Biochemist: The target is small ribosomal subunit protein bS6 from Alphaproteobacteria: MNKFEAVLLVSPEISNSQLNKELENFENLLANSKGKVINKENWGLKDLSFSIFNFKKAFYKYFQIEINGNEIKNLSKNLGQNDNILRHLFIRVEKHQELPTKLINEKE

The starting antibody Fv, numbered sequentially along its heavy (HC) and light (LC) chains, is: VH: QVQLVQSGAEVKKPGSSVKVSCKASGYTFSVYRISWVRQAPGQGLEWMGRISLMKGNTNYAQKFQGRVTITADKSTSTAYMELSSLRSEDTAVYYCARRLRSTGAGAALGYWGQGTTVTVSS VL: QSVLTQPPSASGTPGQRVTISCSGSSSIIESYDVNWYQQLPGTAPKLLIYDDDERPRGVPDRFSGSKSGTSASLAISGLQSEDEADYYCAARELNPGNLVFGGGIKLTVL

Backbone model:
């Protein structure tokens, strides 16, 4: 098991209920790859420094996960095929950063 | 109104190829995934593959891998399915179908073309 | 492999409630959304249920979907003669937008 920190950038055009389904889909995808979520944070709707698929904003969701590193390629491929996931990032870490991050959604 | 209008019926010889078109209207073509499904006479539905127009990727059912190619032309809002090395068992009605708006990762097919009959005979 | 199993046929009389089943592995039915399609003779399939139990606009509420364990069900209450059709369950696969169909079930209304 390796430790990763993940960020998902999700379409700003979906409803909150659709956003929750996308996040559940990600967690199910992890479970099917025998990984697990350690912690998560909502970073909220944020401006993009350049547009992605013509969107200038995205919902940011942060995860601390544990998964075998050999599963990341398949996970990335699956996320890349999901039309509501605009971008994803995985960074391998030795130790998960302390929470809350400074990026947590400050709006109620 | 969402519409998917497919090309007309085709009669093909074994070993040849067929390319079926699916012209979309009534929505932003580049946003929605298109799937292809076939149905042989008296048989059930069989998913062949799909294309994501937004991200430009494809996936094919294992049975058709290597024989099917799904493409799209955004300038004409038209998707295509090409099946090569045709055999008599490829005789079927071929449908294009579009996902529901809310199903980013899901596969629910909310809108269907009228179907294209392809007959493979010598 | 990913297989969805449906009985080949079912029947009922007008006014009855019938239940049509679909079974598969936990890696498909438990983990991912089940959809249902109705196909009248000579026509394209029509989406009847998505996300296990949601109805698209225009589908009557006498059609309902449910899922328990590795089994999904379509229930039709107040059965009508126009419900005579083929019914397919389908499930999403791990890859987004990938779909597997059950073998279909012919419903006869007597």
């Amino acid at each position: 098991m390796n430790k990763f920190e993940a960020v998902l950038l999700v379409s700003p055009e979906i409803s909150n209920s659709q956003l929750n389904k996308e996040l559940e889909n990600f967690e199910n995808l992890l479970a099917n790859s025998k990984g697990k979520v350690i912690n998560k944070e909502n970073w909220g709707l944020k401006d993009l420094s350049f547009s992605i698929f013509n969107f200038k904003k995205a919902f940011y969701k942060y995860f601390q996960i544990e998964i075998n590193g050999n599963e990341i390629k398949n996970l990335s491929k699956n996320l890349g095929q999901n039309d509501n996931i605009l971008r994803h990032l995985f960074i391998r870490v030795e130790k998960h950063q302390e929470l809350p991050t400074k990026l947590i959604n400050e709006k109620e | 109104q969402v519409q998917l209008v497919q090309s007309g019926a085709e009669v093909k010889k074994p070993g040849s190829s067929v390319k079926v078109s699916c012209k979309a209207s009534g929505y932003t073509f580049s946003v929605y995934r298109i799937s292809w499904v076939r149905q042989a006479p008296g048989q059930g539905l069989e998913w062949m593959g799909r294309i994501s127009l937004m991200k430009g990727n494809t996936n094919y059912a294992q049975k058709f891998q290597g024989r099917v190619t799904i493409t799209a032309d955004k300038s004409t809002s038209t998707a295509y399915m090409e099946l090569s090395s045709l055999r008599s068992e490829d005789t079927a009605v071929y449908y294009c179908a579009r996902r529901l708006r809310s199903t980013g990762a899901g596969a629910a097919l909310g809108y269907w073309g009228q179907g294209t009959t392809v007959t493979v005979s010598s | 492999q990913s297989v969805l199993t449906q009985p080949p046929s079912a029947s009922g009389t007008p006014g009855q409630r019938v239940t049509i089943s679909c079974s598969g592995s936990s890696s498909i039915i438990e983990s991912y959304d089940v959809n249902w399609y109705q196909q009248l003779p000579g026509t394209a399939p029509k989406l009847l249920i998505y996300d296990d139990d949601e109805r698209p606009r225009g589908v009557p509420d006498r059609f309902s979907g449910s899922k328990s364990g590795t089994s999904a069900s379509l229930a039709i209450s107040g059965l009508q003669s126009e419900d005579e059709a083929d019914y397919y369950c389908a499930a999403r696969e791990l890859n987004p937008g990938n779909l597997v169909f059950g073998g279909g079930i012919k419903l006869t209304v007597l």

Structural biologist: All structures and binding effects here are computed, not measured.

Biochemist: What does HC Arg33 to Ser, in CDR-H1, do?

Structural biologist: It is computed to be strongly favorable and enters the parent sequence. A salt bridge with target Asp83 becomes a hydrogen bond, while HC Arg50 gains a salt bridge to that aspartate. With HC Arg99 also there, a small polar residue may relieve crowding among positive charges.

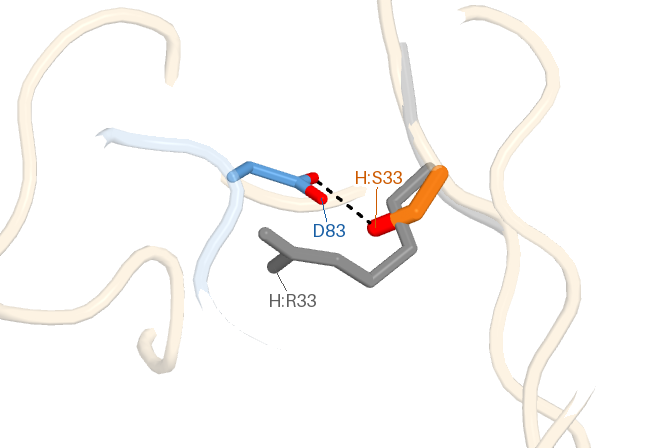
HC Arg33 (gray) to Ser (orange) beside target Asp83 (blue), with the old binder overlaid on the new pose. Only one of the repeated predictions is pictured each time, with dashes for its possible hydrogen bonds; the text follows the consensus of the predictions, so the two can differ.

Biochemist: And HC Thr103 to Pro, in CDR-H3?

Structural biologist: The predicted effect is about neutral, so threonine stays. Proline keeps the backbone hydrogen bond to target Asn84 and adds contact with target Ile14, but HC Ala105 loses its backbone bond to target Glu22. The gains and losses may cancel.

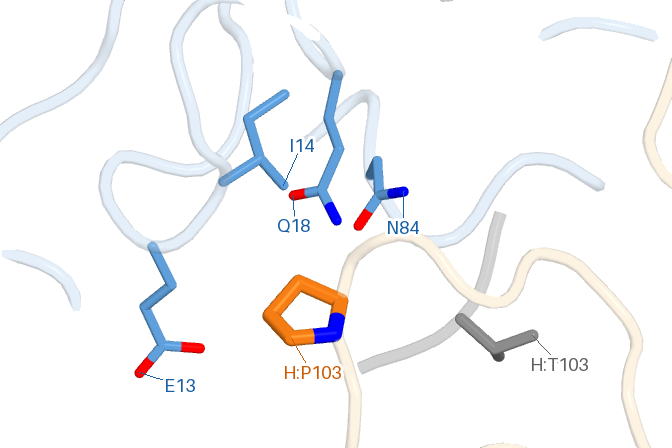
HC Thr103 to Pro near target Ile14 and Asn84, with the old binder overlaid on the new pose.

Biochemist: What about LC Ser31 to Gly, in CDR-L1?

Structural biologist: The predicted effect is positive, and glycine is carried forward. Both residues only graze target Asn25 and Asn28, so their own contacts don't explain it. Neighboring LC Tyr32 now rests against target Leu29, perhaps because glycine lets the loop adjust.

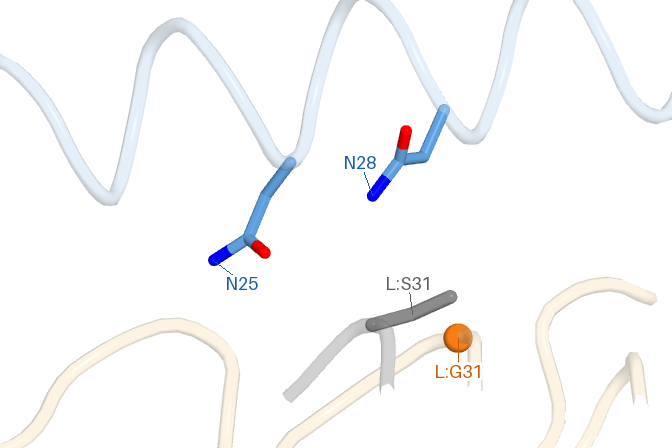
LC Ser31 to Gly beside target Asn25 and Asn28.

Biochemist: How does HC Ala105 to Ser, in CDR-H3, fare?

Structural biologist: It is computed to be unfavorable. Alanine sits against target Asn25 and hydrogen-bonds through its backbone to target Asn82, whereas serine hardly engages either. A hydroxyl may be costly where it sheds water without finding a partner.

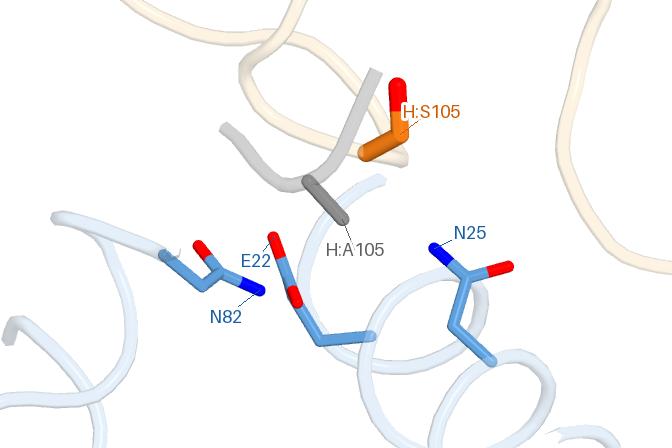
HC Ala105 to Ser near target Glu22, Asn25 and Asn82.

Biochemist: What happens with HC Met54 to Tyr, in CDR-H2?

Structural biologist: The predicted effect is negative. Tyrosine retains methionine's contact with target Phe53, and also lies against target Asp83 and hydrogen-bonds to its backbone. Those additions don't account for the decline, though LC Tyr32 loses contact with target Leu29. Flexible methionine may fit more easily than a rigid ring.

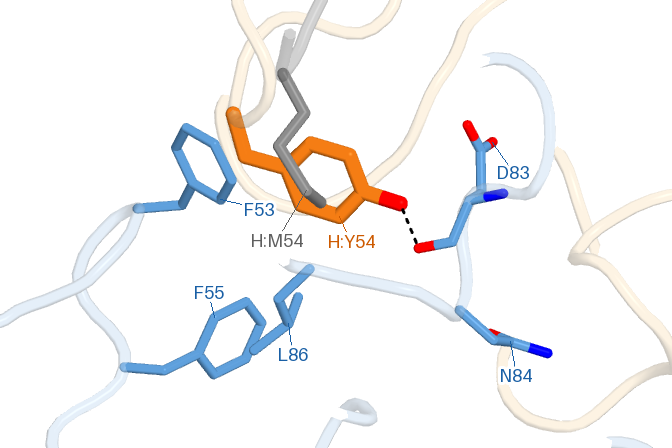
HC Met54 to Tyr near target Phe53, Phe55 and Asp83.

Biochemist: What about pairing LC Asp51 to Ile, in CDR-L2, with LC Leu94 to Asp, in CDR-L3?

Structural biologist: That design is computed to be unfavorable. LC position 51 trades a glancing contact with target Gln18 for packing against target Lys21. LC position 94 loses its packing against target Leu29 and Asn32 and its backbone hydrogen bond to target Asn78. A carboxylate probably suits that leucine surface poorly, but either substitution could be responsible.

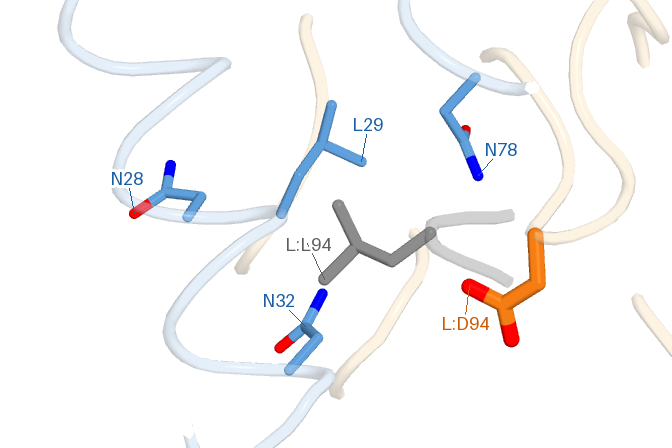
LC Leu94 to Asp near target Leu29, Asn32 and Asn78.

Biochemist: And LC Arg92 to Ala, in CDR-L3?

Structural biologist: Its predicted effect is negative. Arginine hydrogen-bonds to target Asn78 and lies along target Gln81, while alanine makes no lasting contact. Reaching these amides seems to take a long side chain with a polar tip.

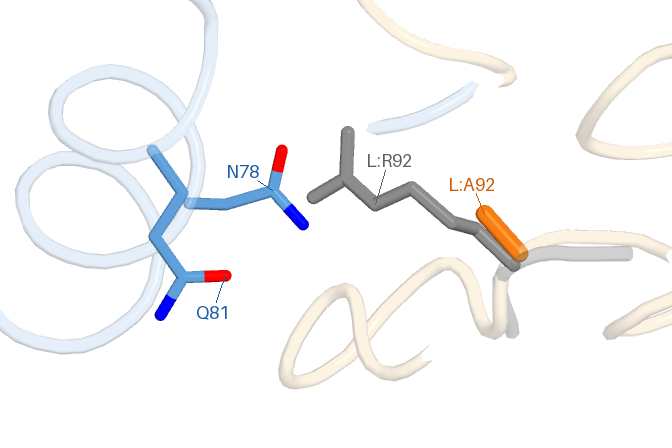
LC Arg92 to Ala beside target Asn78 and Gln81.

Biochemist: What does HC Thr103 to Ile do?

Structural biologist: It is computed to be strongly unfavorable. Threonine only brushes target Asn84 in the parent sequence, and the isoleucine design cannot be placed reliably on the target, so contacts offer no explanation. Loss of the hydroxyl alone seems insufficient, since proline is tolerated in an earlier design.

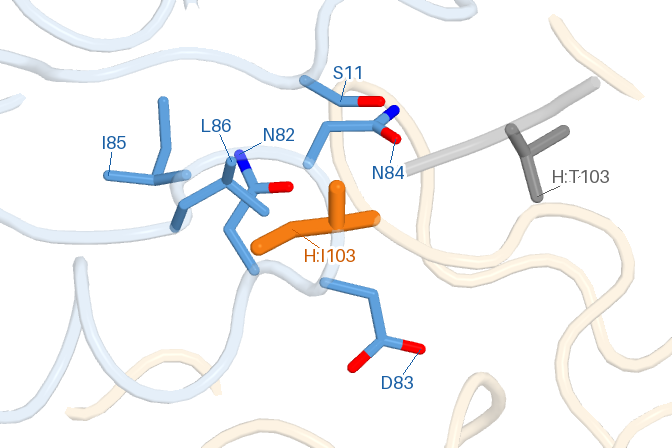
HC Thr103 to Ile near target Ser11 and Asn84, with the variant overlaid on the earlier design's pose.

Biochemist: How about HC Ser33 to Lys?

Structural biologist: The predicted effect is strongly negative. Serine hydrogen-bonds to target Asp83 through both side chain and backbone, while the lysine design has no dependable modelled pose. Since arginine also does much worse than serine, a long cationic residue probably fits badly here, despite the nearby acid.

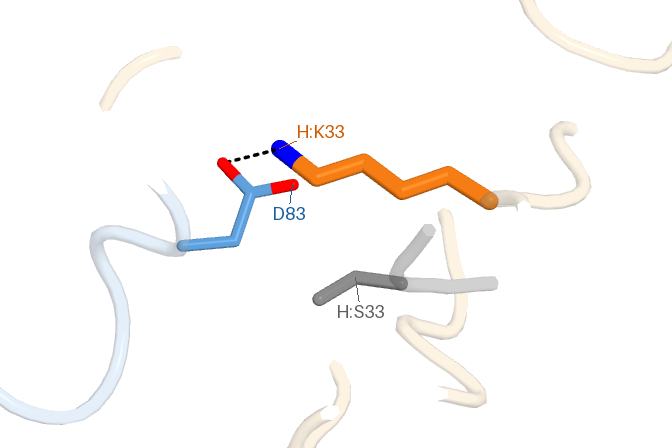
HC Ser33 to Lys beside target Asp83.

Biochemist: What comes of HC Arg50 to Lys, in CDR-H2, together with HC Gly104 to Gln, in CDR-H3?

Structural biologist: The pair is computed to be unfavorable. Lysine keeps the contact with target Gln81, adding a hydrogen bond to its backbone and a salt bridge with target Asp83. Glutamine, like glycine, only skims the target, and HC Ser33 loses its backbone bond to target Asp83. The loop may need glycine's flexibility, but the two effects can't be separated.

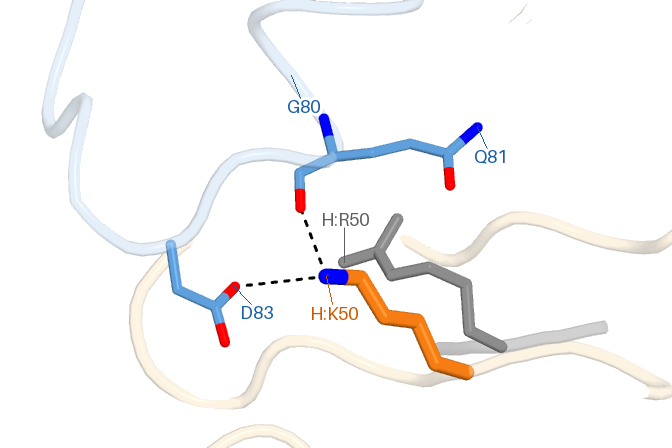
HC Arg50 to Lys near target Gly80, Gln81 and Asp83.

Biochemist: And HC Arg50 to Tyr by itself?

Structural biologist: It is computed to be roughly neutral, and arginine stays. Tyrosine also rests against target Gln81 and adds a hydrogen bond to the backbone of target Gly80, while LC Pro96 loses its backbone bond to target Gln81. A positive charge appears dispensable here in this parent sequence.

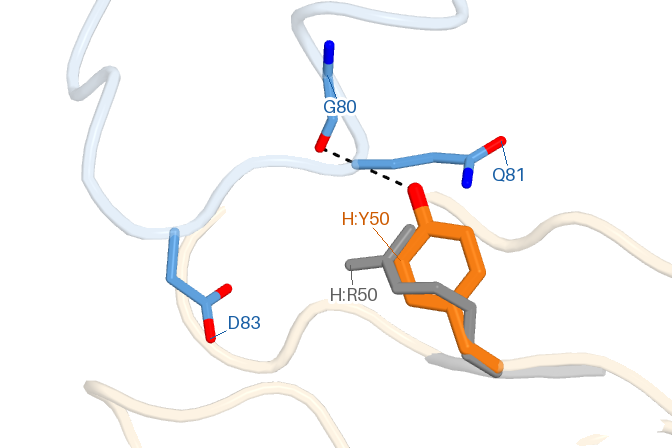
HC Arg50 to Tyr near target Gly80, Gln81 and Asp83.

Biochemist: What about LC Leu94 to Asn?

Structural biologist: The predicted effect is near neutral, so leucine remains. Asparagine only grazes target Leu29, Asn32 and Asn78, giving up leucine's packing and backbone bond. New contacts elsewhere, including a hydrogen bond from HC Ser52 to target Asp83, may compensate.

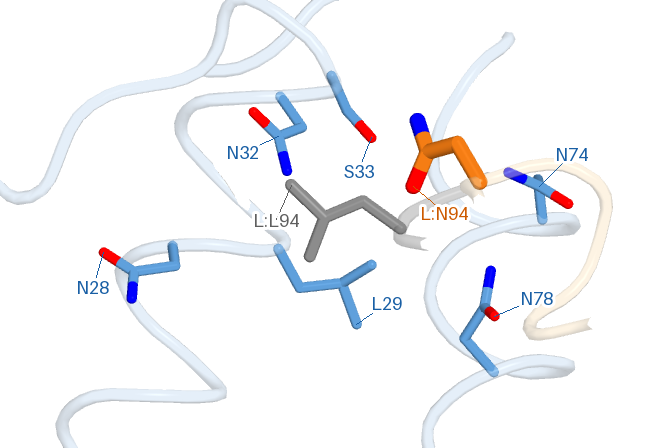
LC Leu94 to Asn near target Leu29, Asn32 and Asn78.

Biochemist: How does HC Arg50 to Gln compare with the parent sequence?

Structural biologist: Predicted binding is essentially unchanged, and the substitution isn't kept. Packing against target Gln81 gives way to a hydrogen bond with its backbone. As with tyrosine, a fairly long polar side chain seems able to stand in for arginine.

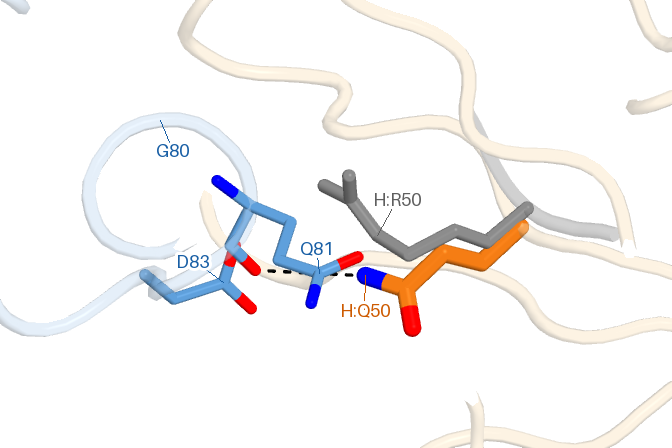
HC Arg50 to Gln near target Gly80, Gln81 and Asp83.

Biochemist: What about HC Arg99 to Pro, in CDR-H3, with LC Arg92 to Asn?

Structural biologist: Together their predicted effect is negative. HC Arg99's salt bridge with target Asp83 disappears, as do LC Arg92's contacts with target Asn78 and Gln81. Neither replacement holds a steady contact, and the antibody sits differently. Both are probably too short to reach, and proline may reshape its loop, but their shares are unknown.

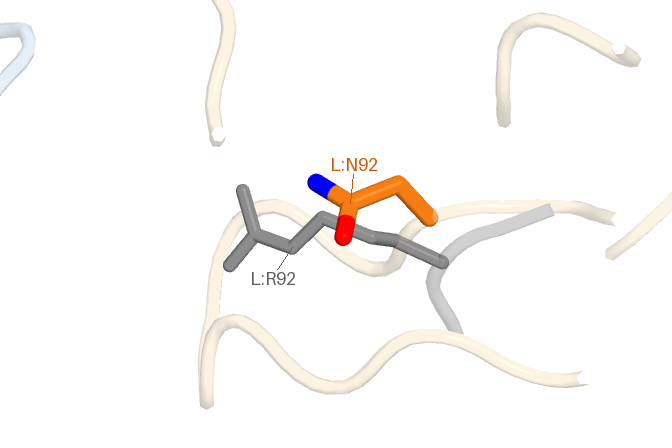
LC Arg92 to Asn, with the old binder overlaid on the new pose and no target residue close enough to draw.

Biochemist: And HC Ser102 to Arg, in CDR-H3, with LC Gly31 to Ser?

Structural biologist: This design is computed to be favorable, and both substitutions enter the parent sequence. Where HC Ser102 merely brushes target Gln18, arginine forms a salt bridge with target Glu13 and lies against target Phe55, a pairing suited to its charged, flat guanidinium group. The restored LC Ser31 turns a faint contact with target Asn25 into a backbone hydrogen bond. The pose also shifts, so neither substitution can take sole credit.

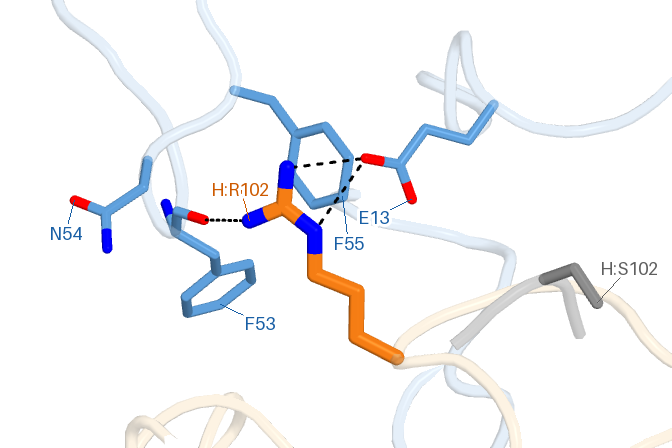
HC Ser102 to Arg near target Glu13 and Phe55, with the old binder overlaid on the new pose.

Biochemist: What happens with HC Arg50 to Gly plus LC Leu94 to Tyr?

Structural biologist: The predicted effect is strongly negative. In this parent sequence, HC Arg50 bonds to the backbone of target Gln81 and forms a salt bridge with target Asp83; glycine does neither. Tyrosine keeps leucine's contact with target Asn25 but loses those with target Leu29 and Asn78. An emptied site, an oversized ring or both could be responsible.

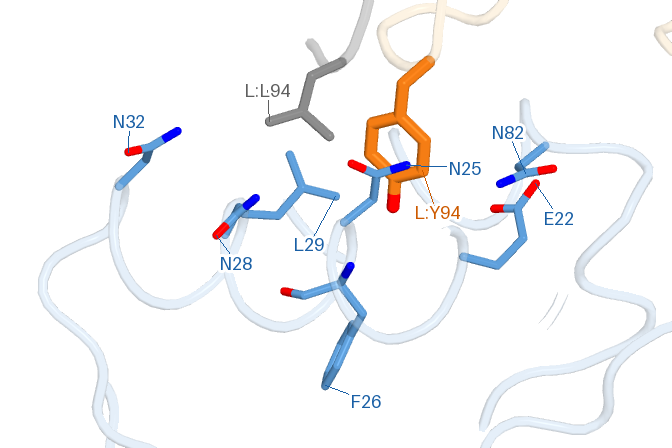
LC Leu94 to Tyr near target Asn25, Leu29 and Asn32.

Biochemist: And HC Arg102 to Tyr?

Structural biologist: That is computed to be strongly unfavorable. Tyrosine still touches target Glu13, but loses the salt bridge and the contact with target Phe55. HC Arg101 picks up a salt bridge to that glutamate, apparently without making up the loss, which suggests that the placement of the charge matters.

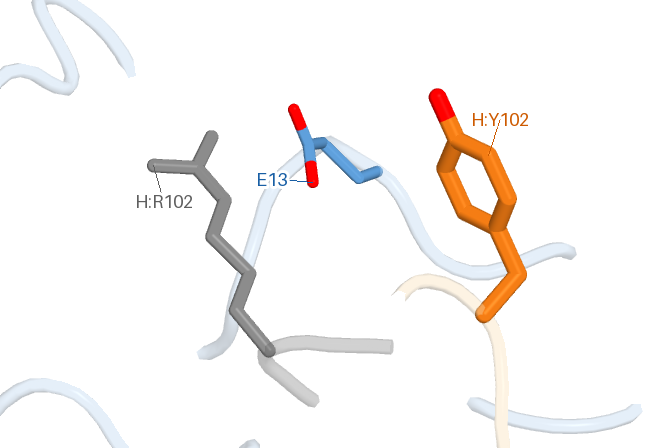
HC Arg102 to Tyr beside target Glu13, with the old binder overlaid on the new pose.

Biochemist: Which design comes out best overall?

Structural biologist: The one carrying HC Arg33 to Ser and HC Ser102 to Arg, with LC position 31 back at its starting serine. Relative to the start, it is computed to be strongly favorable, and its interface is modelled with confidence.

Its sequence is: VH: QVQLVQSGAEVKKPGSSVKVSCKASGYTFSVYSISWVRQAPGQGLEWMGRISLMKGNTNYAQKFQGRVTITADKSTSTAYMELSSLRSEDTAVYYCARRLRRTGAGAALGYWGQGTTVTVSS VL: QSVLTQPPSASGTPGQRVTISCSGSSSIIESYDVNWYQQLPGTAPKLLIYDDDERPRGVPDRFSGSKSGTSASLAISGLQSEDEADYYCAARELNPGNLVFGGGIKLTVL

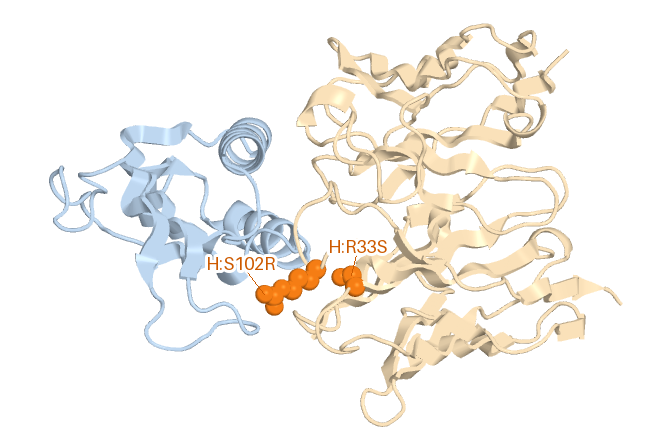
The final complex, with the target pale blue, the binder pale orange and the changed side chains, HC Ser33 and HC Arg102, as orange spheres.

Biochemist: So what does this target want from a binder?

Structural biologist: The predictions favor a polar network around target Asp83, with small hydrogen-bonding residues at HC Ser33 and HC Ser52 and salt bridges from HC Arg50 and HC Arg99. Tyrosine or glutamine can replace HC Arg50 in an earlier parent sequence. Nearby, HC Lys55 bonds to the target backbone, though no substitution tests it.

They also favor arginine at HC 102 against target Glu13 and Phe55, flexible methionine at HC 54 against target Phe53, and alanine over serine at HC 105. On the light chain, they prefer the long reach of LC Arg92, and leucine at LC 94 beside target Leu29, with asparagine tolerated there earlier.

The single substitutions they argue against are arginine or lysine at HC 33, tyrosine at HC 54 or HC 102, isoleucine at HC 103 and alanine at LC 92. Glycine at HC 50, proline at HC 99, glutamine at HC 104, and aspartate or tyrosine at LC 94 are suspect too, but that evidence comes only from paired substitutions.